# Tuning an antibody Fv against a glyoxalase-family protein

An arginine on a strand of the target lay where loops from both antibody chains met. The target was a Glyoxalase/Bleomycin resistance protein/Dioxygenase superfamily protein from Geodermatophilaceae. All structures and binding effects here are model predictions, and experiments might show otherwise.

Target sequence: MRAGDLYHVGIVTDDLDGVRDEMSELLGYEWTQEVTARTAVCLLGVDTALDLRLVYSRTTPRVELVASLPGNPVWTPAGGSGVHHLGYWSDDLAADRAELEERGFVAEALGQEPGGPAMWGYFAREGAPRIELVSRAMQEYMEQSWRA

Starting Fv: VH: DVQLQESGPSLVKPSQTLSLTCSVTGDTNIFDQWSWIRKFPGNRLEYMGYVKFFDITAYNPSLKSRISITRDTSKNQYYLDLNSVTTEDTATYYCANDNLLYWGQGTLVTVSA VL: DIVLTQSPATLSVTPGNSVSLSCRASQSVGNSLHWYQQKSHESPRLLIKYATTLESGIPSRFSGSGSGTDFTLSINSVETEDFGMYFCQQGKAVLITFGGGTKLEIK

Co-folded model of the target and the binder:
């Protein structure tokens, strides 16, 4: 995981449409087609499925807008700056996870099938930015979806 | 805005493999999860499993050794193979999108000698 | 597995009357509980998502309530096109399960 692997800034919002419209009007952001995807997640150690609603900017530096999930401790709007997470490509997610955990980060959510390998994850530590790791194996698929 | 249609044989003999195709048209995305569901005589629904990107699958444990769900994204087609069928596999088979909003019309498959 | 128990199994009603259908989960599913209607020779149709949210195009006489383990589908002033099967479905687990269904029939 390196600084050059930062590929998006994530925002979780209670009003995805409103934030998207304002960023378009004020800052000139252009957006991909909105996606709702049923997603297997190990959430705070419990295997579950979530319906994640999100959109990416076509405009770079890339922004991800994600609809908040009521009552969910991870998909809730951030205070302060409004930035929820920084997203990095990872060439070895297990190794990068181990490094983060050694430094006191906690895996809040892992994108994985039950018993399967994590394809992405959110990692948090008090006083640090929330970090998302996304396996580089997903990069071509995601870049293809952004061009569509 | 998604249309699904199941196709395949309506009659399969015991011990054979049941093979069905789901053809999808409309607005899809690469993160979609494509499911197979069946309805038995007596109106019981059983979720069979899904396939999604990277050919990631999850299967109902009651079917785990007999089921395979695969895809061909170039054709927008999703496939169900159920091995070693018995008369208890007689059902109407549906494909559906990941939040089960859009369903195919269903195809009745009878397993009989 | 999360077991969904629907009751009653059959509900006979005169058109114009209101009814409630019950779905009980064996463990909490939060709000990840959805309701479907299936008429004879048709595919299931989503009515209510996330316990309470009416799907687009569904008449307002349908409503859902509940959370956790106990859920209710209500039909205010049943119409003749409402007769058929009703299923609940949980989406909290990675593998989906359905309830056994309630048949709504004319009295």
């Amino acid at each position: 995981m390196r600084a050059g692997d930062l590929y998006h800034v994530g925002i979780v919002t209670d009003d995805l449409d409103g934030v998207r419209d304002e960023m378009s009007e004020l800052l000139g952001y252009e957006w991909t087609q909105e996606v709702t995807a049923r997603t297997a997640v190990c959430l705070l150690g419990v295997d579950t499925a979530l319906d994640l609603r999100l959109v990416y900017s076509r405009t770079t530096p890339r922004v991800e807008l994600v609809a908040s999930l009521p009552g969910n401790p991870v998909w809730t709007p951030a205070g302060g700056s409004g930035v929820h997470h920084l997203g990095y490509w990872s060439d070895d997610l297990a190794a990068d996870r181990a490094e983060l955990e050694e430094r006191g980060f906690v895996a809040e959510a892992l994108g994985q099938e039950p018993g399967g390998p994590a394809m992405w994850g959110y990692f948090a530590r008090e006083g640090a930015p929330r970090i998302e790791l996304v396996s580089r194996a997903m990069q071509e698929y995601m870049e293809q979806s952004w061009r569509a | 805005d998604v249309q699904l249609q199941e196709s395949g044989p309506s009659l399969v003999k015991p011990s054979q493999t049941l093979s069905l195709t789901c053809s999808v048209t409309g607005d899809t995305n690469i993160f979609d999860q494509w499911s197979w569901i069946r309805k038995f005589p007596g109106n019981r629904l059983e979720y069979m499993g899904y396939v999604k990107f990277f050919d990631i699958t999850a299967y109902n444990p009651s079917l785990k050794s007999r089921i395979s769900i695969t895809r061909d994204t170039s054709k927008n087609q999703y496939y169900l193979d159920l091995n070693s069928v018995t008369t208890e596999d007689t059902a109407t088979y549906y494909c559906a999108n990941d939040n089960l909003l859009y369903w195919g019309q269903g195809t009745l498959v009878t397993v009989s000698a | 597995d999360i077991v969904l128990t629907q009751s009653p199994a059959t509900l006979s009603v005169t058109p114009g009357n209101s009814v409630s259908l019950s779905c009980r989960a064996s463990q909490s599913v939060g709000n990840s509980l959805h309701w479907y209607q299936q008429k004879s020779h048709e595919s299931p149709r989503l009515l209510i998502k996330y316990a309470t949210t009416l799907e687009s195009g569904i008449p307002s006489r349908f409503s859902g309530s509940g959370s956790g383990t106990d859920f209710t589908l209500s039909i205010n002033s049943v119409e003749t096109e409402d007769f058929g099967m009703y299923f609940c479905q949980q989406g909290k687990a990675v593998l989906i399960t359905f309830g056994g269904g309630t048949k709504l029939e004319i009295k």

Binder residues carry HC (heavy chain) or LC (light chain) and are numbered sequentially along each chain. Residues without a prefix belong to the target.

Initially, that arginine, Arg38, met HC Asp98 and the CDR-L3 loop. Hydrophobic side chains from CDR-H1 and CDR-H2 covered a helical patch around Met138, Tyr141 and Met142. HC Tyr50 and HC Lys52 engaged Glu113, while LC Tyr50 hydrogen-bonded to Asp51.

## 1. HC Asn29→Ile and HC Phe31→Trp

With HC Asn29→Ile and HC Phe31→Trp, the variant was predicted to bind far worse than the start. HC Ile29 found no lasting partner, and the new ring lay against Tyr141 and Gln144 instead of Val35 and Met142. HC Asp98 also lost its hydrogen bond to the Arg38 backbone. CDR-H1 may have shifted, but neither swap could be blamed alone.

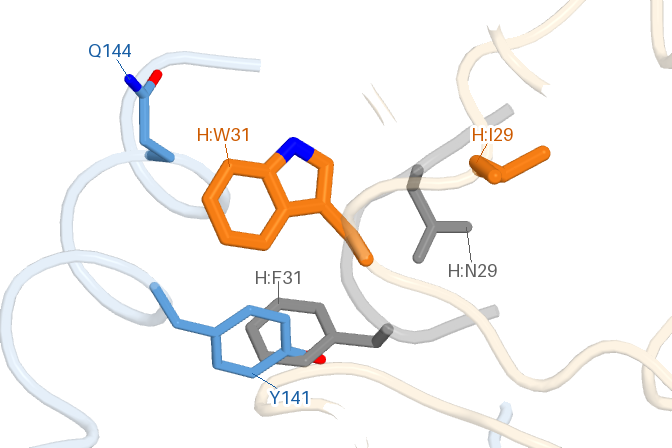
HC Phe31→Trp and HC Asn29→Ile near Tyr141 and Gln144, with the old binder laid onto the new pose, old side chains gray, new ones orange and target residues blue. Each close-up shows one of several predicted models, with close polar atoms joined by dashes; the description keeps to bonds found in a majority of the models.

## 2. HC Phe31→Trp and HC Ile56→Gly

Pairing HC Phe31→Trp with HC Ile56→Gly improved predicted binding. This time the larger ring kept Val35 and Met142 and added Ala37 and Met138, plausibly filling more of the hydrophobic space between strand and helix. In CDR-H2, glycine gave up most of isoleucine's contact with Glu113. Their separate contributions were unknown, and both swaps entered the running best.

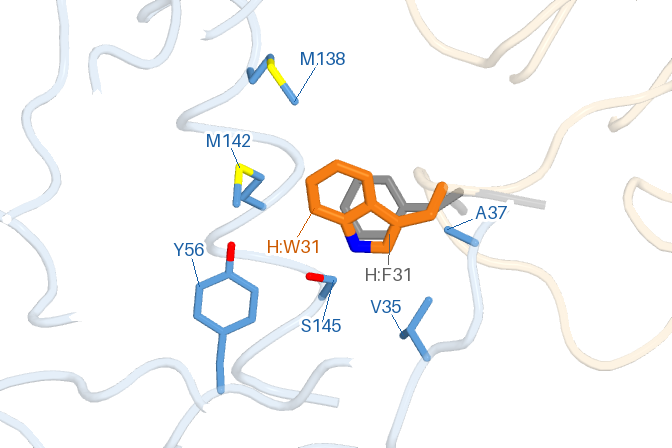
HC Phe31→Trp among target Val35, Ala37, Tyr56, Met138, Met142 and Ser145.

## 3. HC Thr57→Lys

HC Thr57→Lys left predicted binding essentially unchanged and was not kept. Both side chains only grazed Glu113 from CDR-H2, so the added positive charge produced no salt bridge.

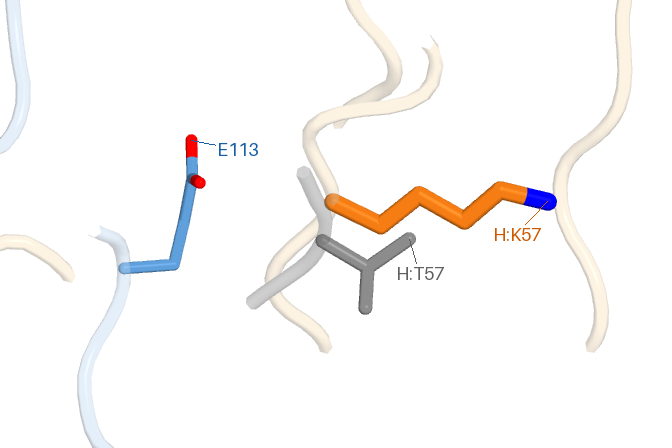
HC Thr57→Lys beside Glu113.

## 4. LC Val94→Thr

LC Val94→Thr sharply reduced predicted binding. This CDR-L3 position retained its backbone hydrogen bond to Arg38 and its contact with Pro114, but lost Ala40 and Thr48. Threonine resembles valine with a hydroxyl replacing a methyl, so the result suggested a preference for nonpolar surface here.

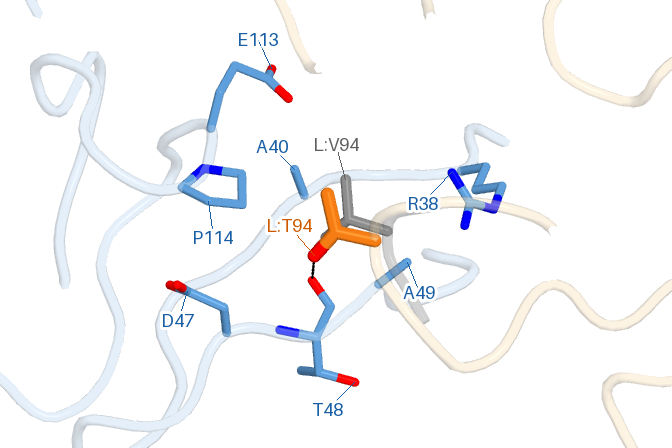
LC Val94→Thr with Arg38, Ala40, Thr48 and Pro114.

## 5. LC Lys92→Ile

After LC Lys92→Ile, predicted binding was about the same, and the running best stood. The hydrogen bonds to Thr48 and Ala49 survived. They came from the binder's backbone, which probably explained why so different a side chain was tolerated.

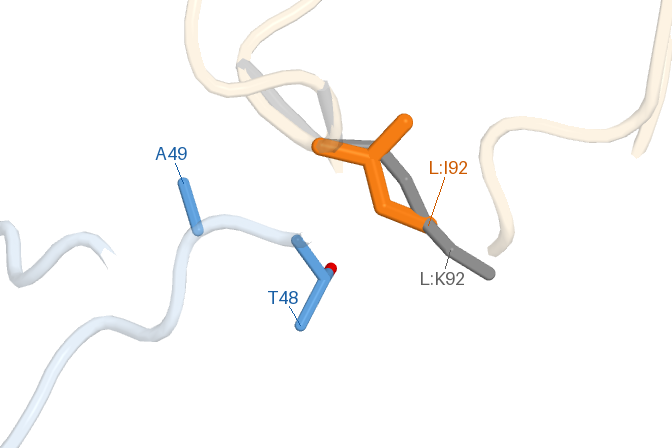
LC Lys92→Ile beside Thr48 and Ala49.

## 6. HC Ile30→Ala and HC Tyr50→Phe

The variant carrying HC Ile30→Ala and HC Tyr50→Phe was predicted to bind far worse. It could not be placed reliably on the target, so its contacts were unknown. One swap shortened a side chain that had rested on Tyr141 and Met142, and the other removed the hydroxyl available to Glu113. Either loss, or both, could have mattered.

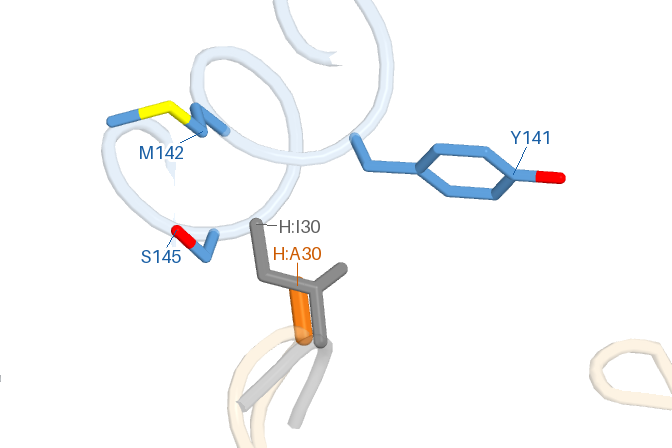
HC Ile30→Ala with Tyr141, Met142 and Ser145.

## 7. HC Gln33→Trp and LC Gly91→Tyr

Together, HC Gln33→Trp and LC Gly91→Tyr reduced predicted binding. Where glutamine had only brushed Arg38, tryptophan hydrogen-bonded to its backbone and lay across Arg38, Thr39 and Ala40. LC Tyr91 merely kept glycine's backbone bond to Arg38. Meanwhile, HC Trp31 lost Val35 and Ala37, suggesting that the added bulk disturbed existing packing.

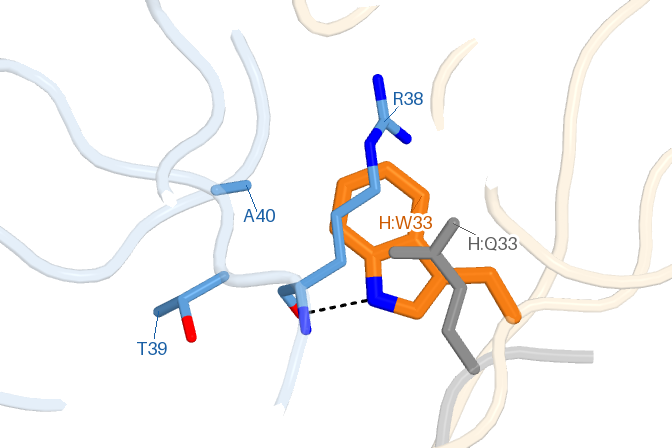
HC Gln33→Trp with Arg38, Thr39 and Ala40.

## 8. LC Tyr50→Gln and LC Gly91→Lys

LC Tyr50→Gln with LC Gly91→Lys greatly reduced predicted binding. In CDR-L2, glutamine preserved hydrogen bonding to Asp51 but not the ring's packing. Lysine pressed against Arg38, whose backbone lost its bond to HC Asp98. Crowding or charge repulsion was plausible, although neither swap was isolated.

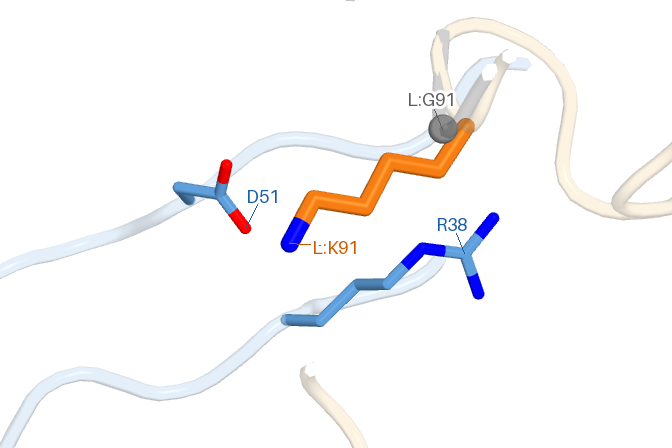
LC Gly91→Lys with Arg38 and Asp51.

## 9. HC Gln33→Asp

The HC Gln33→Asp variant was predicted to bind worse. A faint contact with Arg38 became a salt bridge, but HC Asp98 lost its bond to the Arg38 backbone and HC Ile30 traded Tyr141 for Ser145. The new charge pair apparently did not repay those changes or the cost of stripping water from a carboxylate.

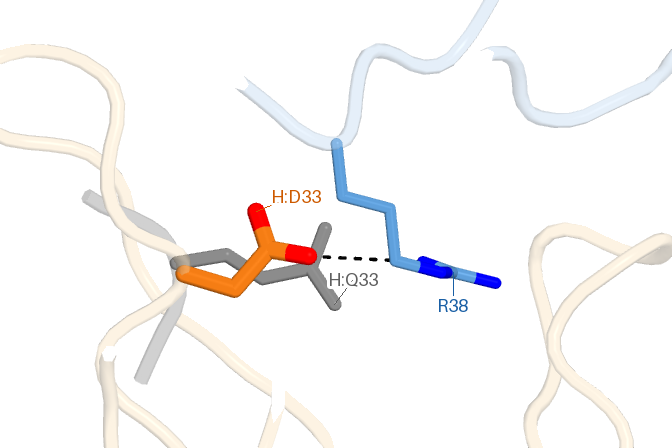
HC Gln33→Asp beside Arg38.

## 10. LC Ala93→Arg

With LC Ala93→Arg, predicted binding was reduced. The backbone bond to Arg38 remained, and the long side chain added no contact. HC Ile30, HC Trp31 and HC Phe54 lost Met142, Ala37 and Met119, respectively, hinting at an indirect effect on how the heavy chain sat.

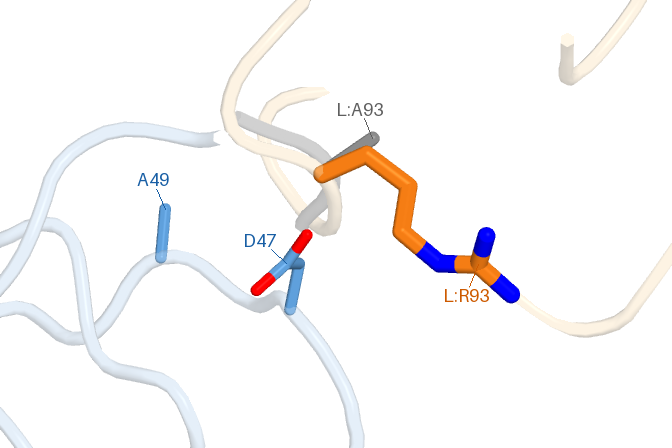
LC Ala93→Arg near Asp47 and Ala49.

## 11. HC Phe53→Gly and LC Gly91→Asn

Combining HC Phe53→Gly with LC Gly91→Asn gave a variant predicted to bind much worse. Removing the CDR-H2 ring nearly erased that position's contact with Tyr141. Asparagine added packing against Arg38, while LC Val94 lost Thr48. Lost aromatic contact and a crowded CDR-L3 were both possible causes.

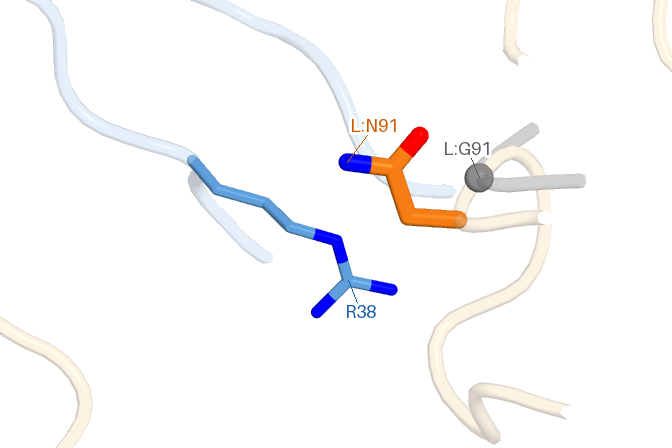
LC Gly91→Asn beside Arg38.

## 12. LC Tyr50→Asn

LC Tyr50→Asn left predicted binding roughly unchanged and was set aside. The shorter side chain scarcely reached Asp51, so tyrosine's hydrogen bond and packing appeared dispensable. HC Asp98 also lost its bond to Arg38, making that loss alone a poor explanation for earlier declines.

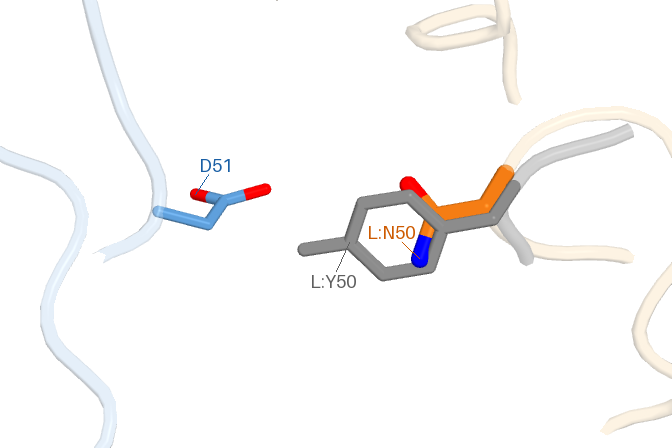
LC Tyr50→Asn beside Asp51.

## 13. HC Phe53→Tyr and LC Ile96→Leu

HC Phe53→Tyr and LC Ile96→Leu together reduced predicted binding. Tyrosine kept Tyr141 and added Met138, while leucine lay against Arg38 as isoleucine had. The contacts did not explain the decline.

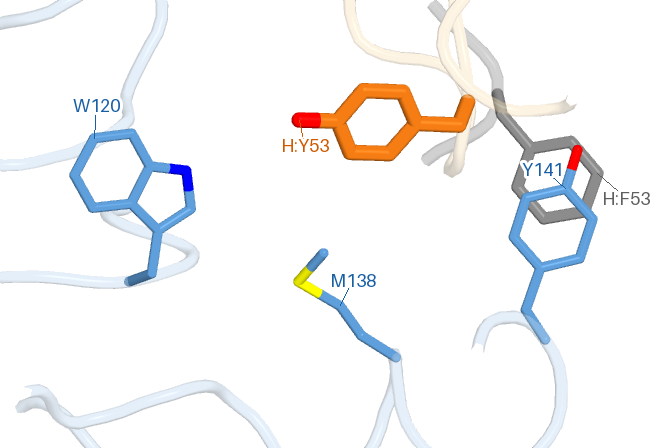
HC Phe53→Tyr with Trp120, Met138 and Tyr141.

## 14. HC Lys52→Ser

HC Lys52→Ser improved predicted binding over variant 2 and joined the running best. In variant 2, the lysine no longer made its original salt bridge and only skimmed Arg38, Thr39, Ala40 and Glu113. Serine retained just a faint contact with Glu113, so shedding a long, poorly paired charge may have helped. Elsewhere, Tyr141 gained a hydrogen bond from HC Arg71 but lost HC Phe54, and LC Val94 lost its backbone bond to Arg38.

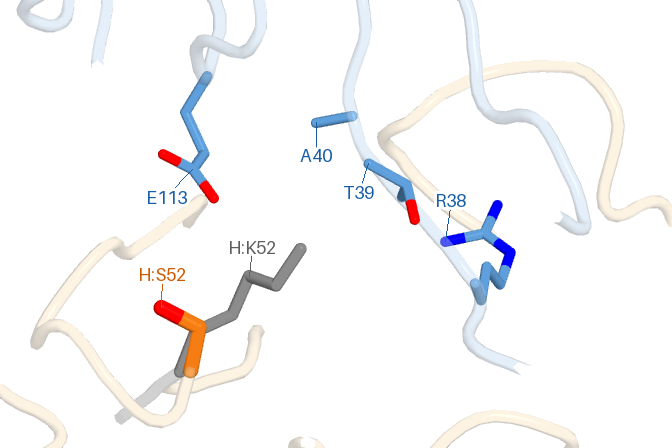
HC Lys52→Ser with Arg38, Thr39, Ala40 and Glu113.

## 15. HC Thr57→Lys

Made on the new running best, HC Thr57→Lys gave a variant predicted to bind better, and the swap was kept. Lysine still hardly met Glu113, so no direct contact explained the gain. HC Ile30, HC Trp31 and HC Phe54 picked up Met142, Met138 and Tyr141, respectively, although the HC Arg71 bond disappeared. The contrast with variant 3 suggested that the effect depended on HC Ser52.

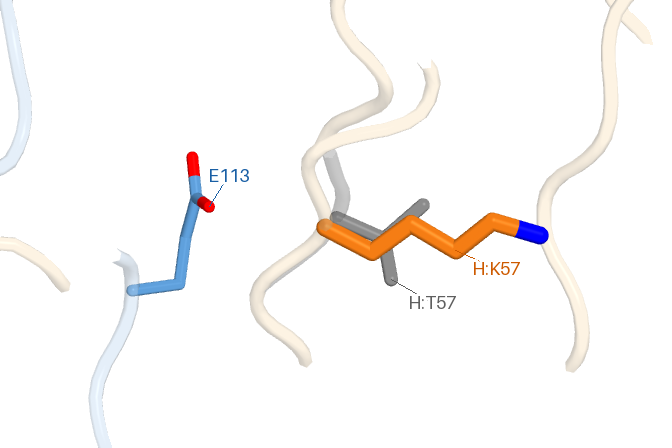
HC Thr57→Lys near Glu113.

## What this target wants from a binder

Variant 15 was the overall best and was predicted to bind far better than the start, with a confidently modelled interface. It carried HC Phe31→Trp, HC Lys52→Ser, HC Ile56→Gly and HC Thr57→Lys.

Final Fv: VH: DVQLQESGPSLVKPSQTLSLTCSVTGDTNIWDQWSWIRKFPGNRLEYMGYVSFFDGKAYNPSLKSRISITRDTSKNQYYLDLNSVTTEDTATYYCANDNLLYWGQGTLVTVSA VL: DIVLTQSPATLSVTPGNSVSLSCRASQSVGNSLHWYQQKSHESPRLLIKYATTLESGIPSRFSGSGSGTDFTLSINSVETEDFGMYFCQQGKAVLITFGGGTKLEIK

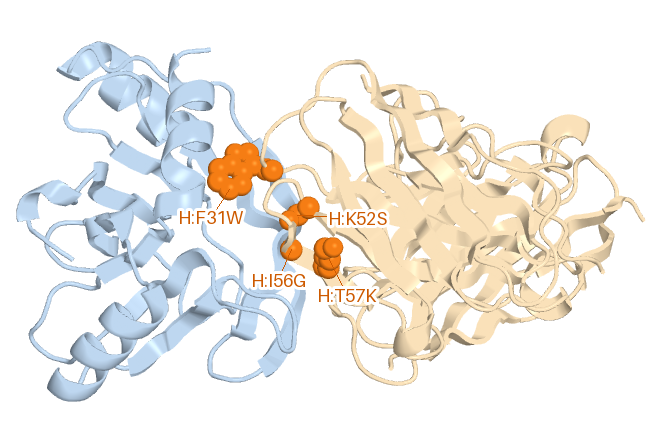
The final complex, with the target pale blue, the binder pale orange and side chains that differ from the start as orange spheres.

The predictions favored large hydrophobic side chains over Met138, Tyr141 and Met142, supplied by HC Ile30, HC Trp31, HC Phe53 and HC Phe54, with the tryptophan also reaching Val35 and Ala37. Near Glu113, they favored a combination of hydrogen-bonding HC Tyr50, small HC Ser52 and HC Gly56, and HC Lys57.

Around Arg38, the favored design used backbone hydrogen bonds from compact LC Gly91, LC Ala93 and LC Val94, supported by LC Ile96, HC Gln33 and HC Asp98. The clearest single preference was for nonpolar LC Val94 against Ala40, Thr48 and Pro114, whereas LC Tyr50 and LC Lys92 each tolerated a replacement.

The predictions argued against polarity at LC 94, a long charged residue at LC 93 and an acid at HC 33. Enlarging LC Gly91 also fared poorly, though it was tried only in paired swaps. Every swap that added direct contact with Arg38 came in a variant with lost contacts elsewhere and reduced predicted binding.